The target is dephospho-CoA kinase.

Target sequence: MTQMHPHSSIQENDMTTQDMTQEARHAAALEKYLAESPQLKEEIKNLSVDDQRDQIQWAFEDEAESQGYQPWELTLKYTSTPEEFEAARLALHKEAAEVLGVDWDDYCEMNDLVV

Starting minibinder sequence: SAENAREVFDLAAALIRDQIAQAKALEPGSPDARLRLEIARKLSRVLMYLYFYPGEGLEKRAIHQLEKLRDGLPPSEYKVAAAAQELVEILQRP

All structures and binding effects here are computer predictions, not measurements.

## Positions 13 and 51

Which way does binding move with p.Ala13Gly + p.Tyr51Phe in the binder? It is predicted to weaken, so the start remains the running best. Phe51 still meets target Val99 but lacks the hydroxyl that hydrogen-bonds to target Glu95. Gly13 gives up a faint contact with target Leu100, and glycine tends to loosen helices. Either replacement could be responsible.

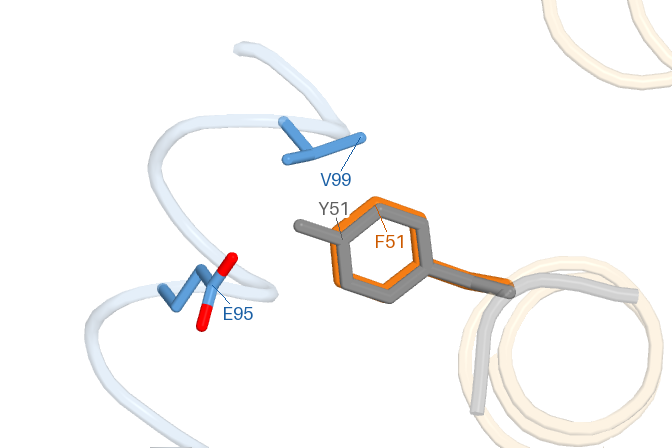
The p.Tyr51Phe site, with the old side chain gray, the new one orange, and target Glu95 and Val99 blue. These views use one predicted model apiece and draw its polar contacts as dashes; the text goes by what most predictions agree on, which may be fewer bonds.

## Positions 37 and 60

Does the p.Leu37Ala + p.Lys60Arg candidate hold on as well as the running best? Just as well, by prediction, and neither replacement is kept. Shortening binder Leu37 removes its contact with target Glu109, while Arg60 preserves lysine's salt bridge to target Asp54.

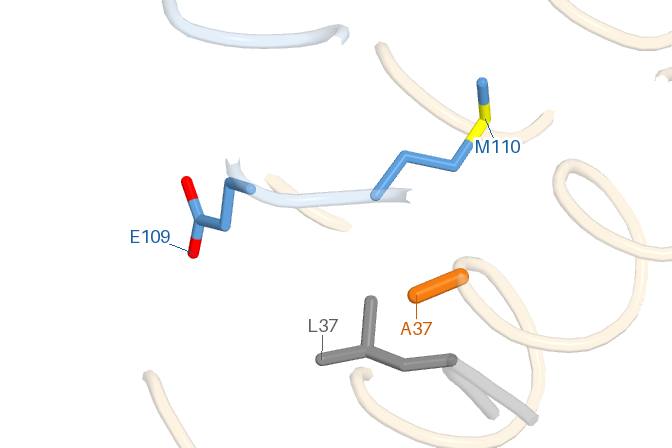
The p.Leu37Ala site beside target Glu109 and Met110.

## Position 47

Would p.Leu47Trp give a firmer grip? No, the modelled grip is about the same, and leucine stays. The larger ring reaches beyond target Leu100 to Ala96 and Val99, but contacts elsewhere come and go, with binder Phe9 leaving target Val99. The bulk seems merely to redistribute packing.

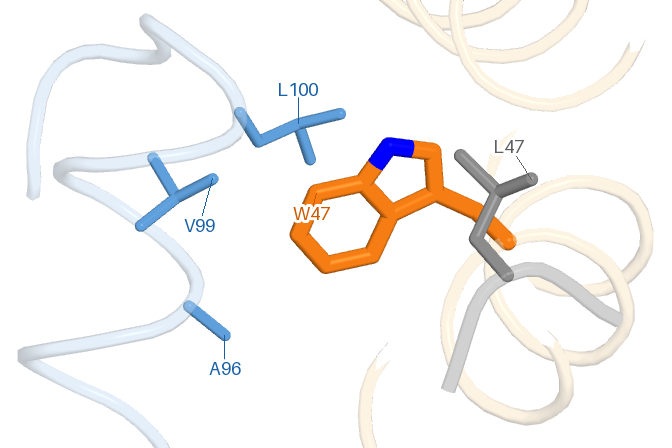
The p.Leu47Trp site with target Ala96, Val99 and Leu100.

## Position 53

How does binding respond to p.Tyr53Asp? Predicted binding hardly changes, and tyrosine is retained. In a binder loop, Tyr53 lies against target His26, Trp72 and Thr75, hydrogen-bonding to Thr75 and the Trp72 backbone. Aspartate only grazes target Gln22 and Trp72. The contacts don't explain why this costs so little.

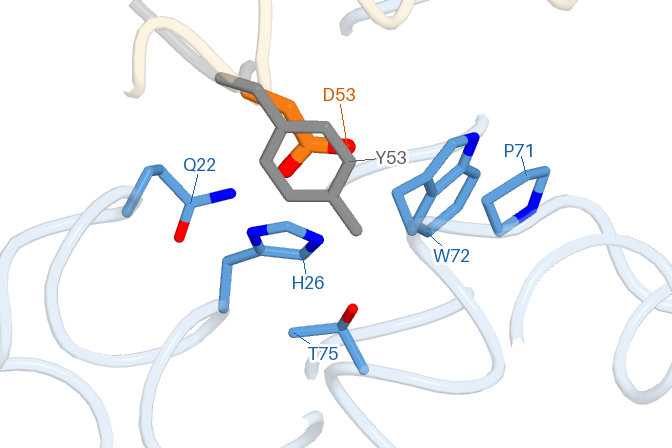
The p.Tyr53Asp site with target Gln22, His26, Trp72 and Thr75.

## Positions 16 and 52

Is the hold as good with p.Ile16Trp + p.Phe52Gly? No, it is predicted to be far weaker, and the pair is dropped. Trp16 settles against target Leu100, Val102 and Met110, which isoleucine only skims, but Gly52 loses phenylalanine's packing against target Trp72 and Leu92. Uncovering that hydrophobic patch is a plausible cause, though crowding by tryptophan could contribute.

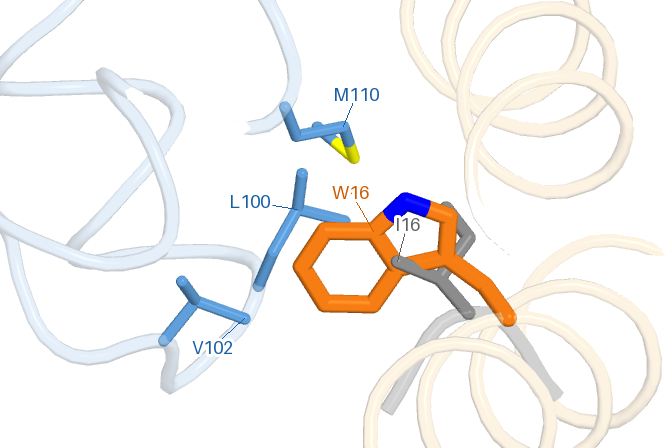
The p.Ile16Trp site facing target Leu100, Val102 and Met110.

## Position 17

Would the binder attach more firmly with p.Arg17Met? No, less firmly in the prediction, so arginine stays. On the binder's first helix, Arg17 hydrogen-bonds to the backbone of target Leu100. Methionine rests against target Gly101 and Val102 but supplies neither that bond nor a positive charge, and either loss may matter.

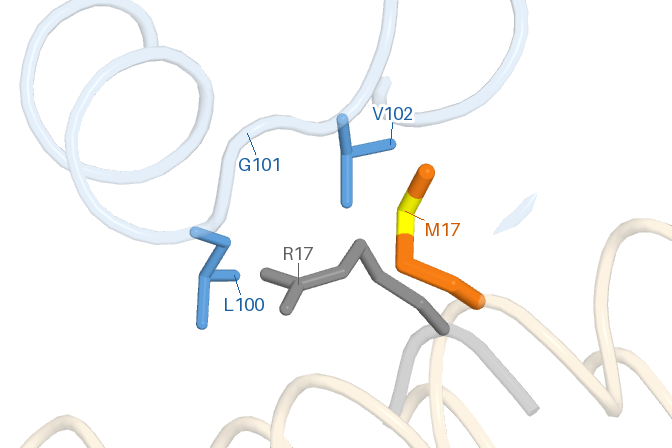
The p.Arg17Met site with target Leu100, Gly101 and Val102.

## Positions 17 and 54

What does p.Arg17Tyr + p.Pro54Tyr do to binding? Computed binding deteriorates, and the candidate is set aside. Tyr17 keeps the hydrogen bond to target Leu100, while Tyr54 meets target Met1 and Glu23. Arginine may offer more than that bond alone, but the second replacement and a shift in the binder's placement cloud the comparison.

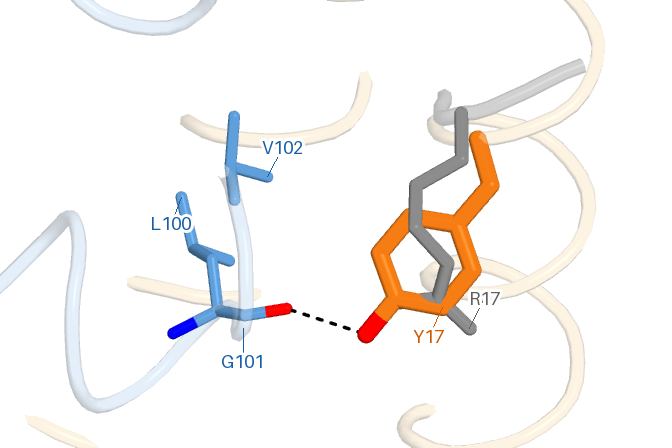
The p.Arg17Tyr site with target Leu100, Gly101 and Val102.

## Position 52

Does p.Phe52Leu hold the target as well as before? Yes, and it is predicted to do better, becoming the running best. At the end of the binder's second helix, leucine keeps contact with target Trp72 and Leu92 and adds Gln22. A branched aliphatic side chain may fit here more comfortably than a flat ring.

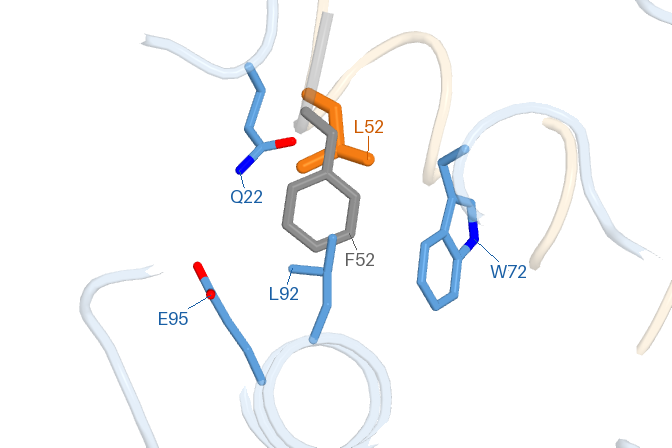
The p.Phe52Leu site among target Gln22, Trp72, Leu92 and Glu95.

## Positions 20 and 60

Would adding p.Ile20His + p.Lys60Arg tighten the grip? No, the modelled grip loosens, and both are discarded. His20 stays against target Asp106 but trades Val102 for Met110, while Arg60 gains a salt bridge to target Asp54. Since Arg60 is tolerated in an earlier pair, suspicion falls on putting a polar ring in place of hydrophobic isoleucine.

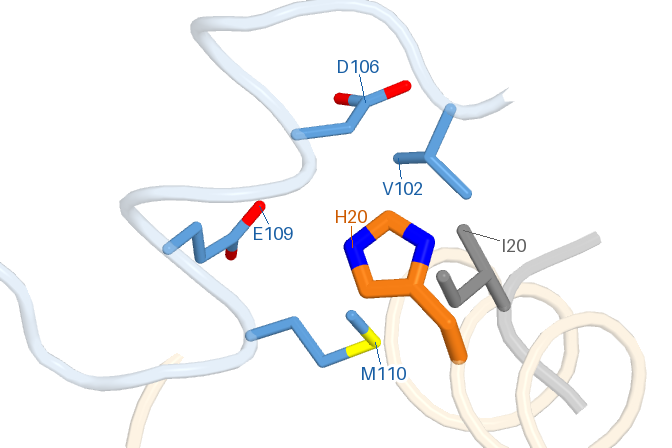
The p.Ile20His site with target Val102, Asp106, Glu109 and Met110.

## Positions 52 and 58

In which direction does p.Leu52Val + p.Leu58Val move binding? Predicted binding stays about level, and the running best stands. Val52 loses target Trp72 and Leu92 but keeps Gln22, and Val58 loses a glancing contact with target His26. Binder Met48 and Tyr53 pick up target Leu92 and Trp72 respectively, perhaps compensating for the shorter side chain.

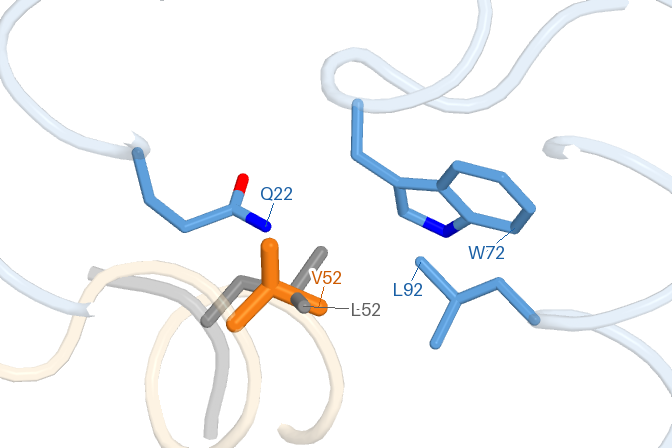
The p.Leu52Val site with target Gln22, Trp72 and Leu92.

## Positions 40 and 41

Does the binder hold on as well with p.Ala40Leu + p.Arg41Ile? No, its computed hold is much poorer, so neither is kept. Leu40 meets target Met110 just as alanine does. Ile41, however, loses arginine's salt bridge to target Asp112 and hydrogen bond to the Met110 backbone. Those polar losses are the likelier explanation, although the pair leaves this unproven.

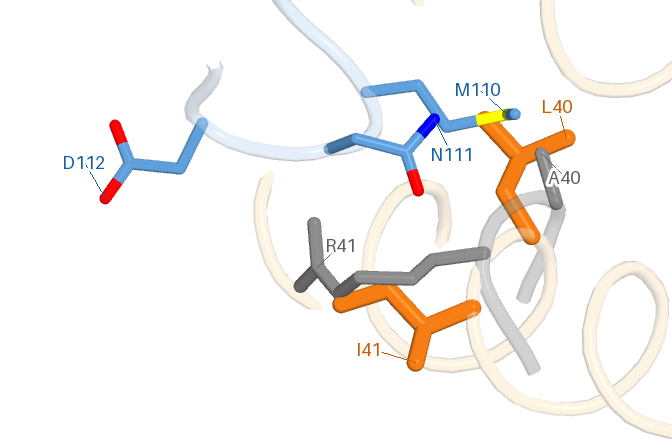
The p.Ala40Leu + p.Arg41Ile sites near target Met110, Asn111 and Asp112.

## Positions 56 and 61

Would p.Glu56Lys + p.Arg61Ile make the attachment firmer? No, about as firm by prediction, and the pair is left behind. Lys56 removes a negative charge near target Glu23 but finds no lasting partner. Ile61 keeps target Gln57 while losing Trp58 and the salt bridge to Glu61. Relieved repulsion and lost attraction may cancel.

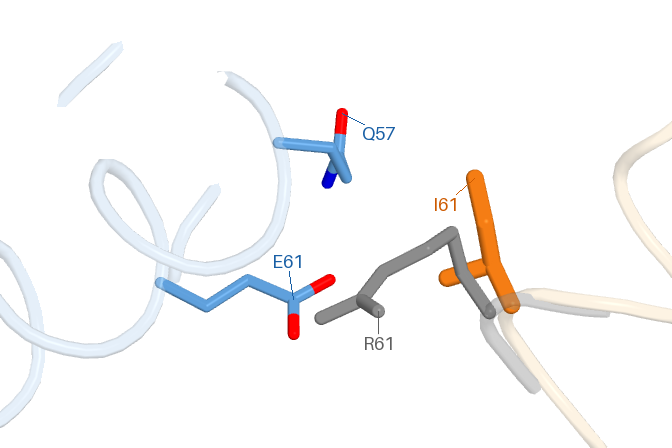
The p.Arg61Ile site with target Gln57 and Glu61, the old binder overlaid on the new pose.

## Positions 47 and 61

How does binding change with p.Leu47Ala + p.Arg61Lys? It is predicted to improve, and both join Leu52 in the running best. Ala47 largely withdraws from target Leu100, and Lys61 keeps only target Gln57. Meanwhile binder Ile16 meets target Leu100, binder Arg45 meets target Pro71, and binder Ser44 hydrogen-bonds to target Gln70. Smaller side chains may let these neighbours settle, but neither replacement can be credited alone.

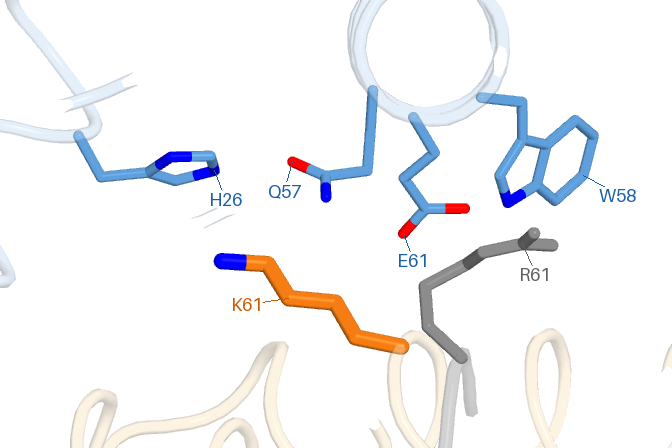
The p.Arg61Lys site with target His26, Gln57, Trp58 and Glu61.

## Positions 45 and 58

Does p.Arg45Val + p.Leu58Gly preserve the hold? Yes, and the modelled hold is better still, so this candidate becomes the running best. Arg45 lies against target Pro71, whereas compact Val45 contacts both Gln70 and Pro71. Binder position 58 has no stable contact before or after. Snugger packing by valine is plausible, though glycine could act indirectly.

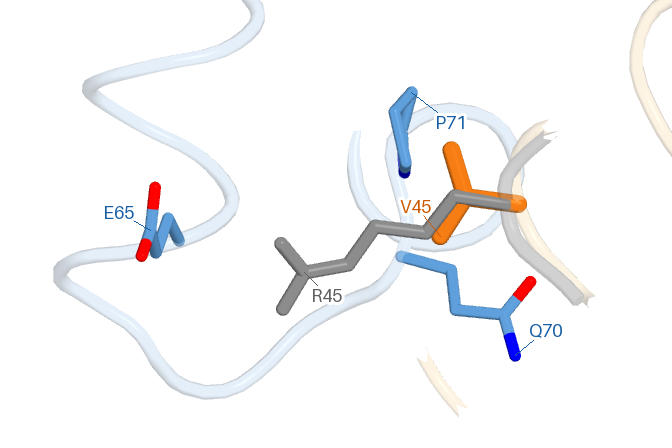
The p.Arg45Val site beside target Glu65, Gln70 and Pro71.

## Position 9

Would p.Phe9Tyr grip more firmly? No, the expected grip is much the same, and phenylalanine stays. Tyrosine remains against target Leu100 and exchanges packing on Val99 for a hydrogen bond to its backbone. That bond may only repay the cost of taking a hydroxyl out of water.

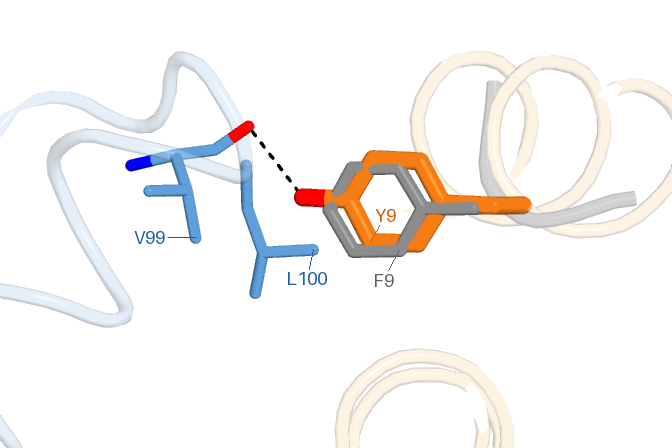
The p.Phe9Tyr site with target Val99 and Leu100.

## Positions 24 and 40

Where does p.Lys24His + p.Ala40Met take binding? Computed binding is about unchanged, and neither is carried forward. His24 replaces a salt bridge to target Asp106 with a hydrogen bond, and Met40 keeps alanine's contact with target Met110. Both positions retain their partners, which may explain the tolerance.

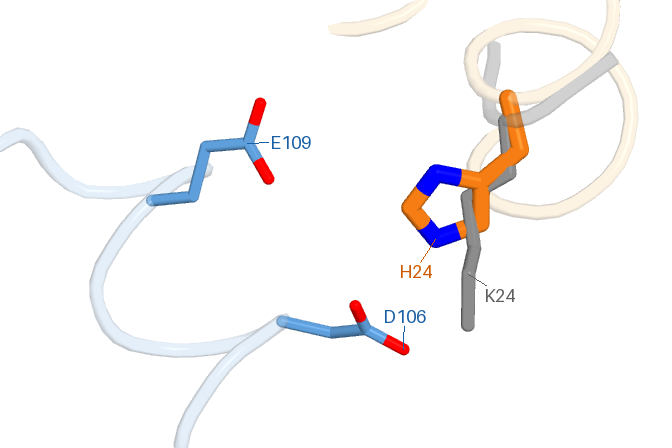
The p.Lys24His site with target Asp106 and Glu109.

## What the predictions favor

The best design overall carries p.Arg45Val + p.Leu47Ala + p.Phe52Leu + p.Leu58Gly + p.Arg61Lys. Its predicted binding is far better than the start's, and its interface is modelled with confidence.

Final sequence: SAENAREVFDLAAALIRDQIAQAKALEPGSPDARLRLEIARKLSVVAMYLYLYPGEGGEKKAIHQLEKLRDGLPPSEYKVAAAAQELVEILQRP

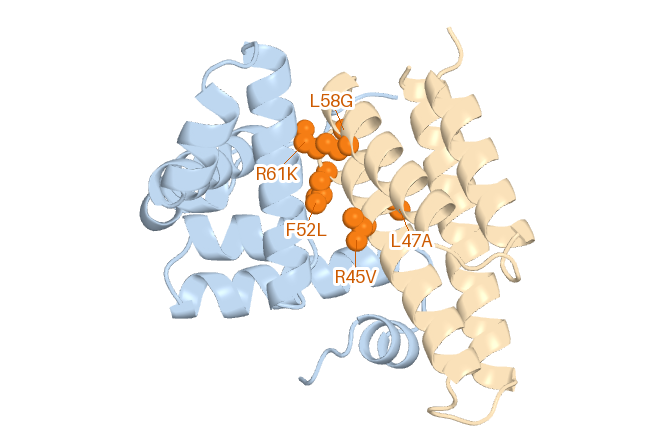
The final complex, with the target pale blue, the binder pale orange and side chains that differ from the start as orange spheres.

The predictions favor moderately sized hydrophobic side chains on the binder's second helix: Val45 against target Gln70 and Pro71, Met48 against target Trp72 and Ala96, and Leu52 against target Gln22, Trp72 and Leu92. Only Leu52 has a gain shown in isolation. On the first helix, binder Phe9, Ile16 and Ile20 cover the target's hydrophobic stretch from Val99 to Val102.

Around this packing, the favored design supplies polar partners: binder Arg17 for the backbone of target Leu100, binder Tyr51 for target Glu95, and binder Tyr49, never varied, for target Gln57 and Glu61. Binder Lys24, Lys60 and Lys68 pair with acidic target residues.

The predictions argue against replacing binder Arg17 and, from paired replacements only, against glycine at 13 or 52, histidine at 20 and phenylalanine at 51. They strongly disfavor Leu40 with Ile41, even though Arg41 is not among the final contacts. Extra bulk at 47 or an extra hydrogen bond at 9 brings no predicted gain, so fit appears to matter more than simply adding contacts.